We start with a nanobody of 116 residues, sitting against its target with all three CDR loops and part of its framework. The target is a protease propeptide/inhibitor from Saccharomycetales yeasts, possibly a single domain of that protein.

Here is the target: MSQPSKSSFIFRCKESTGDEELSKLKQDVVGKGGTITHEYTLFKGFAATLPEDSVTALEEHPHIEAVEKDQEVKIQ

And here is the starting binder: EVQLVESGGGLVQAGGSLRLSCAASGSISRIAAVGWYRQAPGKQRVVVASIIGSGSTIYSNSVKGRFTISRDNAKNTVYLQMNSLKPEDTAVYYCWLEFRNRPDYWGQGTQVTVSS

This is the structural model for those sequences.
Amino acid sequence: MSQPSKSSFIFRCKESTGDEELSKLKQDVVGKGGTITHEYTLFKGFAATLPEDSVTALEEHPHIEAVEKDQEVKIQ
Amino acid sequence: EVQLVESGGGLVQAGGSLRLSCAASGSISRIAAVGWYRQAPGKQRVVVASIIGSGSTIYSNSVKGRFTISRDNAKNTVYLQMNSLKPEDTAVYYCWLEFRNRPDYWGQGTQVTVSS
């Protein structure tokens, strides 16, 4: 069948998430075949590429507020 | 490379409104997030609002419902509409561009003072 395609996702964590919990979450993403592509300063979260079918279980993670598809922000 | 100029600050009475602007110039492609943070005298800076790649806006709990971040791509400008201002909103407000694989940039800031 088709090869799994990877997409870029933004993982928004709850404001209360501690640094250890964020680190463990990033490890979980890597363990599911993901690659961390950006770690945000403006909120607690990160961007990662991973197969779309791997994302659903992560959306239920207790420290995740939302998982959203990533794109570049344009202001020009 | 990148310059950000904040404007629109000033003195306003509690309950009032201000609209901050952030004009961006230079090499502003591949932005991961844009946003505003503020720093009150003697305190650590805190993020108040951001726009991320999905198009979503994120607000700190202290400003939700009162502040709105927006952008006008034709003018290379990011805005912060601040309504129902309180004395605790008094701070220098900074615009911030967050990039992938490049240093972040911020401006000189614009002072907002809310009197009771």
């Amino acid at each position: 069948m088709s090869q799994p395609s990877k997409s870029s996702f933004i993982f928004r964590c709850k404001e209360s998430t501690g640094d250890e919990e964020l680190s463990k979450l990033k490890q979980d993403v890597v363990g599911k075949g993901g690659t961390i592509t950006h770690e945000y300063t403006l909120f607690k979260g990160f961007a990662a590429t991973l197969p779309e079918d791997s994302v659903t279980a992560l959306e239920e993670h207790p420290h995740i507020e939302a998982v959203e598809k990533d794109q570049e922000v344009k202001i020009q | 490379e990148v310059q950000l100029v904040e404007s629109g600050g000033g003195l306003v009475q509690a309950g009032g409104s201000l609209r901050l602007s952030c004009a961006a110039s230079g090499s502003i492609s591949r932005i991961a997030a844009v946003g505003w943070y503020r720093q009150a005298p003697g305190k650590q800076r805190v993020v108040v609002a951001s726009i991320i790649g999905s198009g979503s806006t994120i607000y700190s709990n202290s400003v939700k419902g009162r502040f709105t971040i927006s952008r006008d791509n034709a003018k290379n400008t990011v805005y912060l509409q601040m309504n129902s201002l309180k004395p605790e909103d008094t701070a220098v407000y900074y615009c911030w561009l967050e990039f992938r694989n490049r240093p972040d940039y911020w401006g000189q800031g614009t002072q907002v003072t809310v009197s009771s």

Positions run sequentially along each chain, without an antibody numbering scheme. Every structure here is a computed model, and every effect on binding is predicted from those models, not measured.

The binder's CDR1 lies along the target's tail, E72 to Q76, with binder I31 pairing backbone to backbone with target V73. CDR2 covers target I10, R12 and F43 and hydrogen-bonds to E68. CDR3 meets target H38, the loop from Y40 to L42, and D70, while binder V47, S50 and W96 gather around target L42. Each mutant is made from the best binder so far, which we call the parent.

Our first mutant combines I to F at position 31 with G to Y at position 53. When these replacements enter the parent, predicted binding holds steady. Binder F31 gives up the isoleucine's hold on target V73 and I75, while Y53 rests against target I10, F43 and E68 in a shifted pose. A gain in CDR2 may offset a loss in CDR1, but we cannot separate them, and the parent stays.

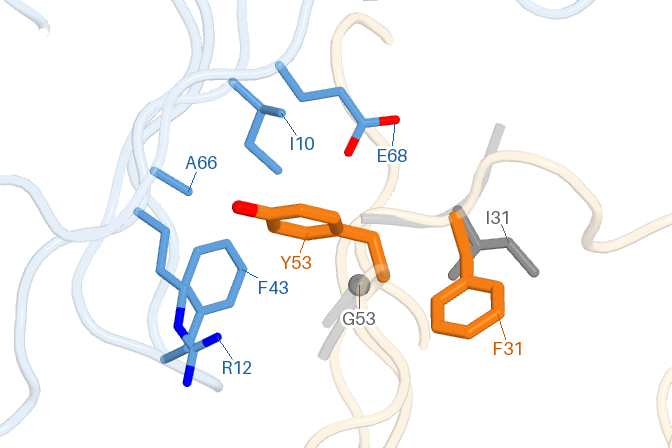
G to Y at position 53 and I to F at position 31 near target I10, F43 and E68, with old side chains gray, new ones orange and target residues blue. Each close-up shows one of several predicted models, with close polar atoms joined by dashes; the text goes by what most predictions agree on, which may be fewer bonds.

Next come S to N at position 50 and E to D at position 98. We would expect this mutant to bind more weakly than the parent. Binder N50 still meets target L42. Binder D98 keeps target H38 but loses the glutamate's contact with Y40 and its hydrogen bonds to the T41 and L42 backbone. Aspartate is one carbon shorter, so insufficient reach is a plausible cause, though position 50 may contribute.

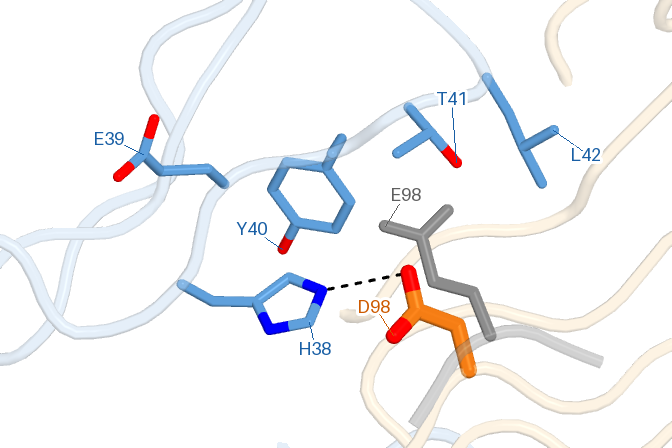
E to D at position 98, beside target H38 through L42.

Now take G to F at position 35. Relative to the parent, it seems in the model to strongly disfavor complex formation. The binder's glycine only grazes target L42, and the mutant cannot be placed reliably on the target. Glycine has no side chain, so we might infer that there is no room here for a ring.

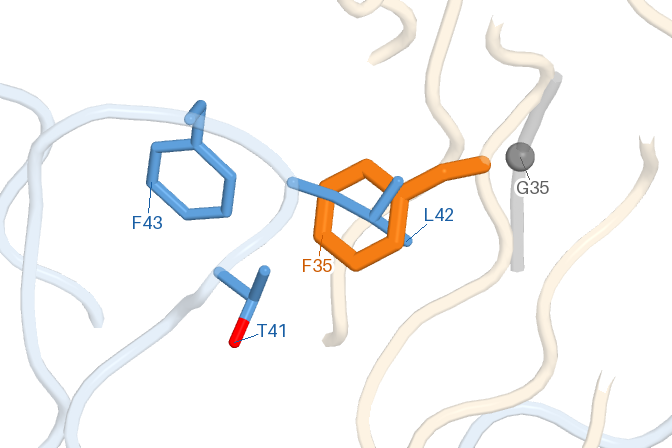
G to F at position 35, overlaid on the parent's pose beside target T41, L42 and F43.

In CDR3, F to I at position 99 is expected to leave affinity intact. Either residue only brushes target H38, which suggests that the interface makes little use of the ring. Next door, binder E98 trades some packing on target H38 for L42. We keep the parent.

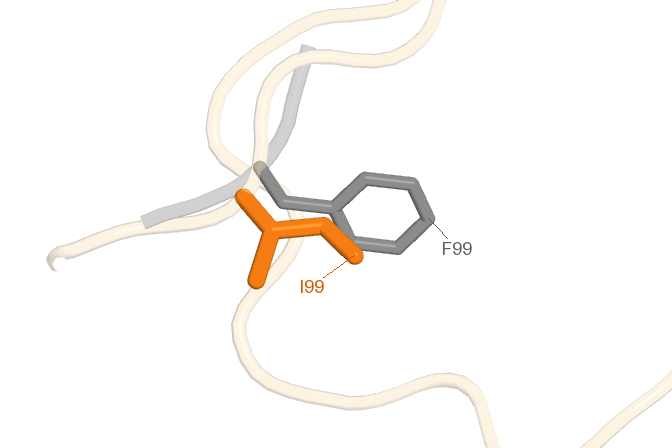
F to I at position 99, with no target residue near enough to show.

When A to G at position 33 is introduced, predicted binding declines. The binder's alanine sets its methyl group against target Y40, whereas glycine merely skims target L42. Neighboring binder A32 picks up Y40, apparently without making up the difference. Losing a small nonpolar contact and loosening the backbone could both play a part.

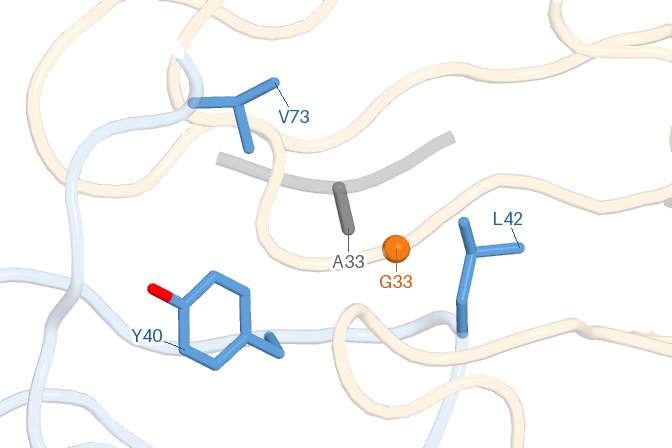
A to G at position 33, with target Y40, L42 and V73.

Let's pair I to L at position 52 with R to M at position 100. One would expect this mutant to bind about as tightly as the parent. Binder L52 keeps target R12 and F43 but releases I10. Binder M100, being uncharged, loses the salt bridge to target D70, yet lies against both D70 and I10. The pose moves, and binder R30 now pairs with that aspartate, perhaps compensating. Neither replacement is kept.

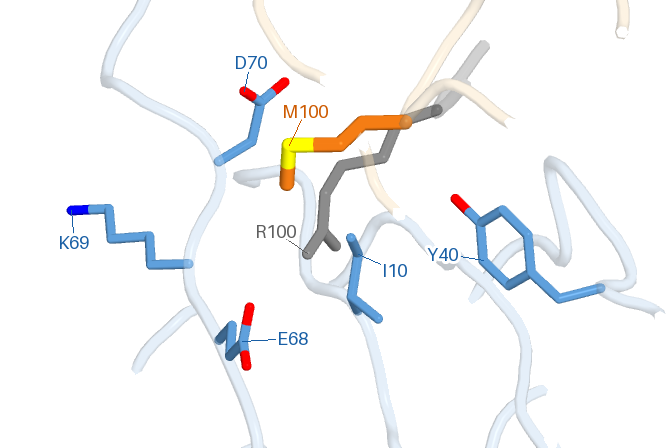
R to M at position 100, near target I10, Y40 and D70.

Consider S to R at position 54 together with F to Y at position 99. Relative to the parent, the pair is predicted to disfavor the complex. Binder R54 forms a salt bridge with target E68, and the backbone of binder Y99 bonds to target H38. But the binder repositions, and CDR1 loses contacts with the target's tail. An attractive charge pair may not repay the rearrangement that comes with it.

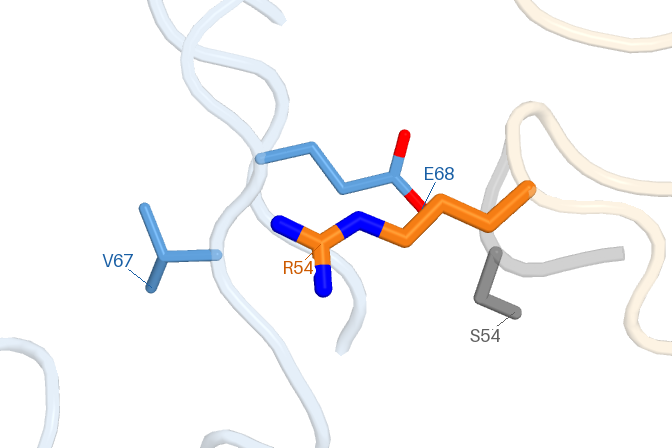
S to R at position 54, beside target V67 and E68.

Back in CDR1, R to N at position 30 is expected to leave affinity about where it is. The binder's arginine leans on target E72, and asparagine reaches the same residue through a backbone hydrogen bond. A positive charge therefore seems dispensable here. The parent is unchanged.

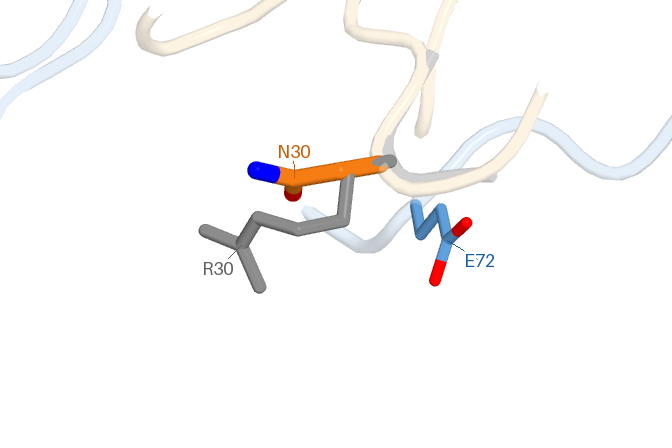
R to N at position 30, next to target E72.

When we put S to T at position 54 into the parent, predicted binding improves. Threonine keeps the hydroxyl group, and with it the hydrogen bond to target E68, against which it still rests. Elsewhere, binder S50 exchanges packing on target L42 for a bond to its backbone, binder A33 gains target L42, and binder N61 settles against target E15. The local contacts alone do not explain the gain, although a branched side chain may steady the loop. This mutant becomes the parent.

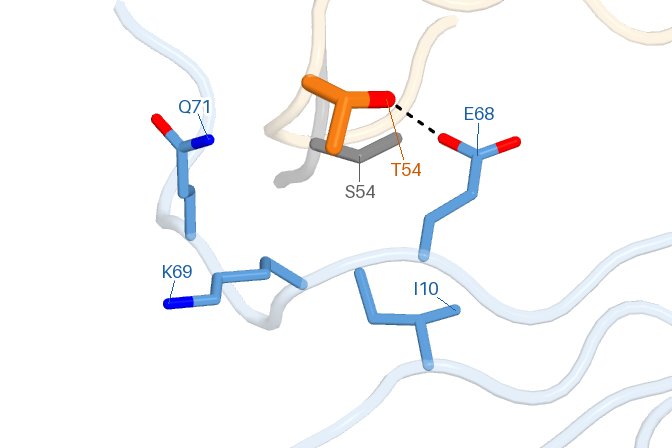
S to T at position 54, with target I10, E68, K69 and Q71.

With T54 in place, we try S to E at position 50. The models suggest that it heavily disfavors complex formation. The binder's serine bonds to the backbone of target L42, while glutamate yields no dependable pose. A longer, charged side chain is probably hard to bury beside the target's nonpolar L42 and F43.

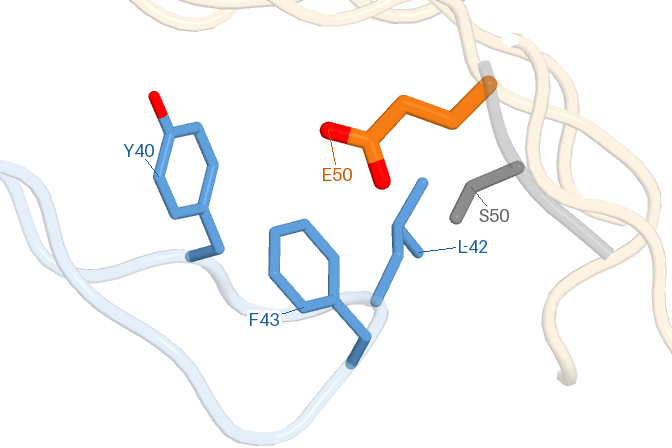
S to E at position 50, near target Y40, L42 and F43.

I to V at position 58 is expected to lower affinity sharply. The binder's isoleucine lies against target R12 and F43. Valine, just one carbon smaller, leaves both and touches target E15 in an altered pose, with binder I31 no longer bonded to target V73. That extra carbon may be what lets CDR2 sit properly on this patch.

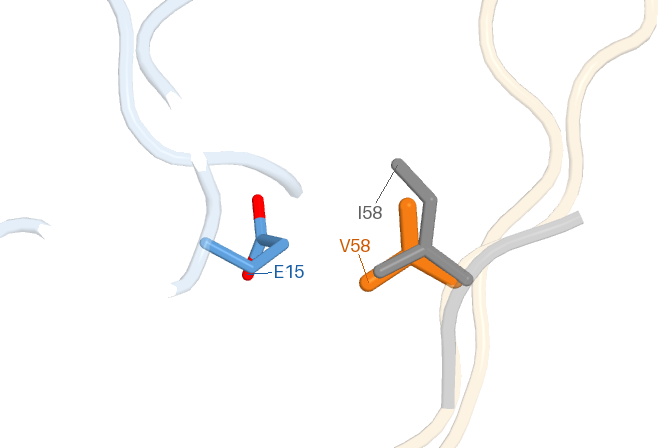
I to V at position 58, with target E15.

What about I to A at position 51? We would expect much weaker binding than the parent's. The binder's isoleucine hardly reaches target V73, and alanine has no lasting contact, so direct interactions explain little. The pose changes, though, and CDR1 loses its backbone bond to the tail. The isoleucine may support the binder's loops from within.

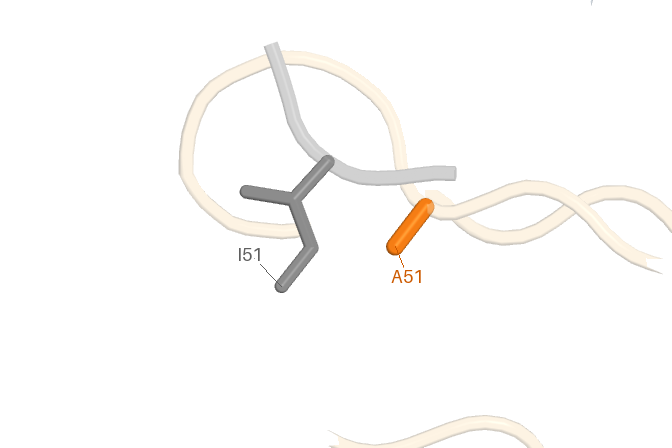
I to A at position 51, with no target residue close enough to draw.

When V to K at position 34 and R to Y at position 100 go in together, predicted binding falls steeply. Binder Y100 swaps the salt bridge with target D70 for a hydrogen bond and lies against target I10, and the pose shifts. Position 34 has only glancing contacts before and after. It usually faces a nanobody's core, where lysine would be disruptive, but this mutant does not isolate that effect.

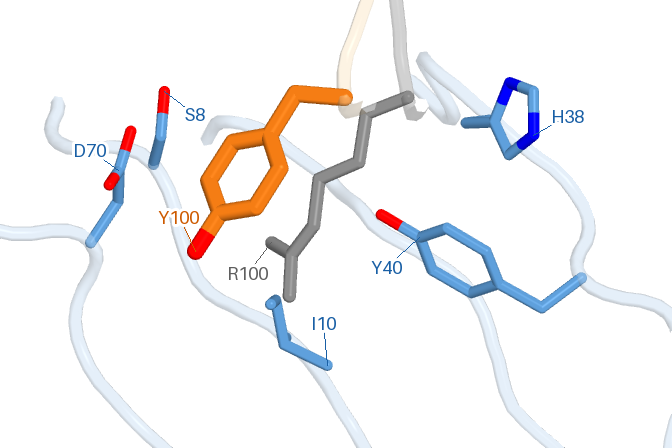
R to Y at position 100, among target I10, H38, Y40 and D70.

Now we return to the CDR2 glycine, with G to P at position 53. This mutant is expected to bind less tightly than the parent. Glycine skirts target I10 and Q71 through V73, while proline stays near only I10 and Q71, and binder R30 comes off target E72. Proline restricts the backbone, perhaps to a shape that suits this turn poorly.

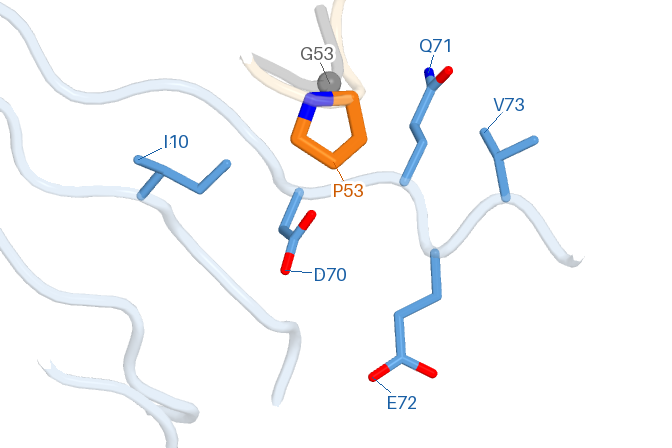
G to P at position 53, facing target I10 and D70 through V73.

Relative to the parent, R to S at position 30 is predicted to work strongly against complex formation. Where the binder's arginine rests on target E72, serine leaves us without a trustworthy pose to inspect. Since asparagine is tolerated in the earlier parent, lost charge alone is an unlikely explanation. Serine may be too small, but the contacts cannot tell us.

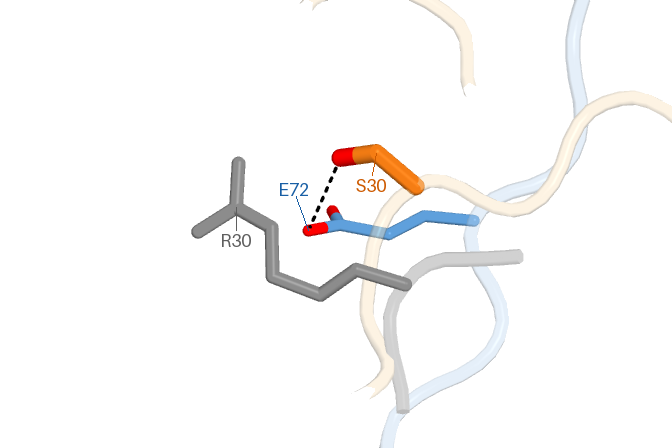
R to S at position 30, beside target E72.

Together, I to T at position 52 and G to S at position 53 are expected to reduce affinity greatly. Binder T52 retains target F43 but loses I10 and R12. Binder S53 adds a hydrogen bond to target E68, and the whole binder resettles. One reading is that a new polar bond cannot replace the nonpolar coverage, although either replacement could be responsible.

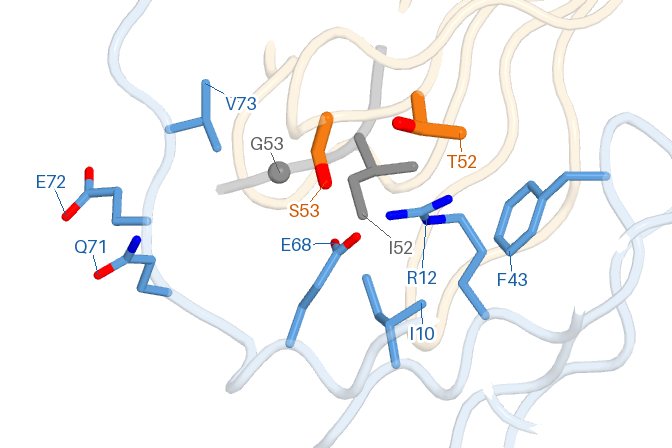
I to T at position 52 and G to S at position 53, near target I10, R12, F43 and E68.

When G to F at position 35 is combined with R to N at position 100, predicted binding drops far below the parent's. No reliable pose emerges. The binder's arginine engages target H38, Y40 and D70, and a short, neutral asparagine could not keep its salt bridge. Still, binder F35 has a similarly large effect alone in the earlier parent, so it may suffice here.

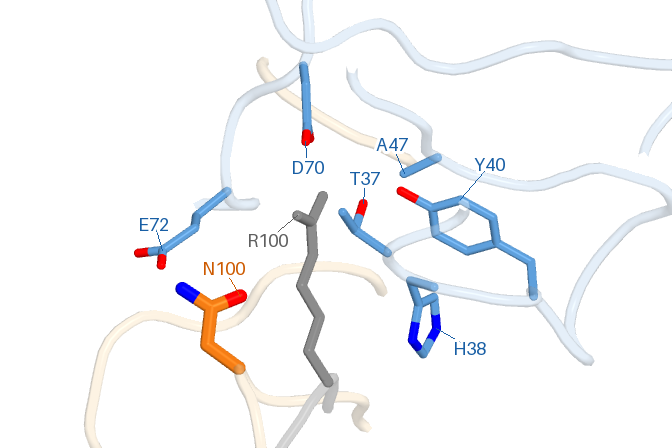
R to N at position 100, overlaid on the parent's pose near target H38, Y40, D70 and E72.

Next we have I to Y at position 28 with S to Q at position 29. One would expect this mutant to bind more tightly than the parent. Binder I28 rests on target I75 and Q76, and binder S29 grazes Q76, yet neither new residue keeps a consistent contact. Instead, binder A32 gains target Y40, binder N76 gains target I75, and binder S50 goes back from bonding with target L42 to packing against it. Some contacts go, including that of binder I52 with target R12. The benefit looks indirect and cannot be assigned to either replacement. Both are carried into the new parent.

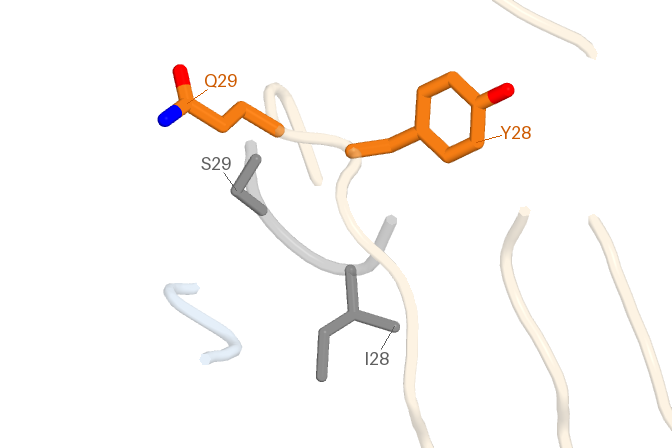
I to Y at position 28 and S to Q at position 29, with no target residue near enough to show.

From there we make G to H at position 26 and Y to Q at position 28. In the model, this pair seems to disfavor the complex strongly. Position 26 stays clear of the target either way. Binder Q28 gains a backbone bond with target I75, but binder I31, A32 and Y37 lose contacts with target V73, Y40 and T41, respectively. Perhaps CDR1 needs glycine's flexibility at its base, though the two replacements are not separated.

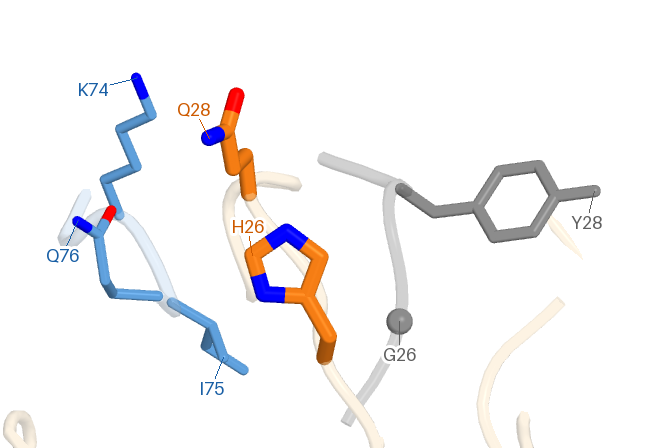
G to H at position 26 and Y to Q at position 28, near target K74, I75 and Q76.

The best design overall therefore carries three replacements: I to Y at position 28, S to Q at position 29, and S to T at position 54. It is predicted to bind far better than the starting design, and its interface is modelled with confidence.

Here is its sequence: EVQLVESGGGLVQAGGSLRLSCAASGSYQRIAAVGWYRQAPGKQRVVVASIIGTGSTIYSNSVKGRFTISRDNAKNTVYLQMNSLKPEDTAVYYCWLEFRNRPDYWGQGTQVTVSS

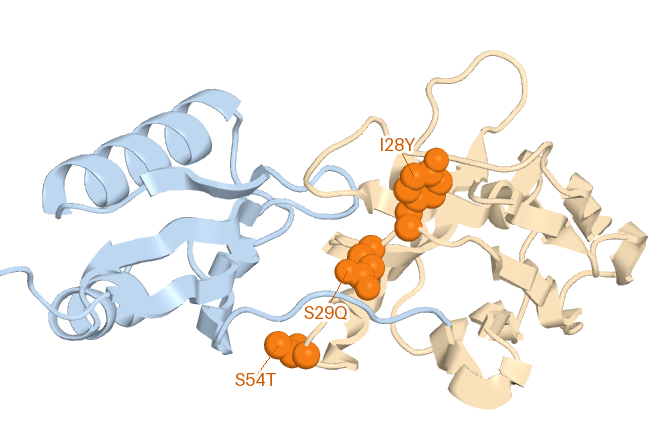
The final complex, with the target pale blue, the binder pale orange and the side chains that differ from the start as orange spheres.

So what does this target want? Around its loop from Y40 to F43, the predictions favor a close fit: small binder residues at A33, G35 and S50, with V47 and W96 against target L42. They favor a long acidic side chain at binder position 98, reaching target H38 and the loop's backbone, while binder Y37 and D104 also bond to target T41.

In CDR2, they favor full-sized aliphatic side chains at positions 52 and 58 to cover target I10, R12 and F43, isoleucine behind them at position 51, and threonine at position 54 for target E68. Binder R30 and R100 pair with target E72 and D70, and binder I31 holds the tail, although each is replaced in some mutant without a predicted cost. Binder Y28 and Q29 are favored as a pair, despite making no steady contact.

The predictions argue against bulk at position 35, a negative charge at 50, proline at 53, serine at 30, and trimming the side chains at 33, 51 or 58. Some of the largest predicted losses come from residues that scarcely touch the target, so preserve whatever shapes the loops as carefully as the contacts themselves.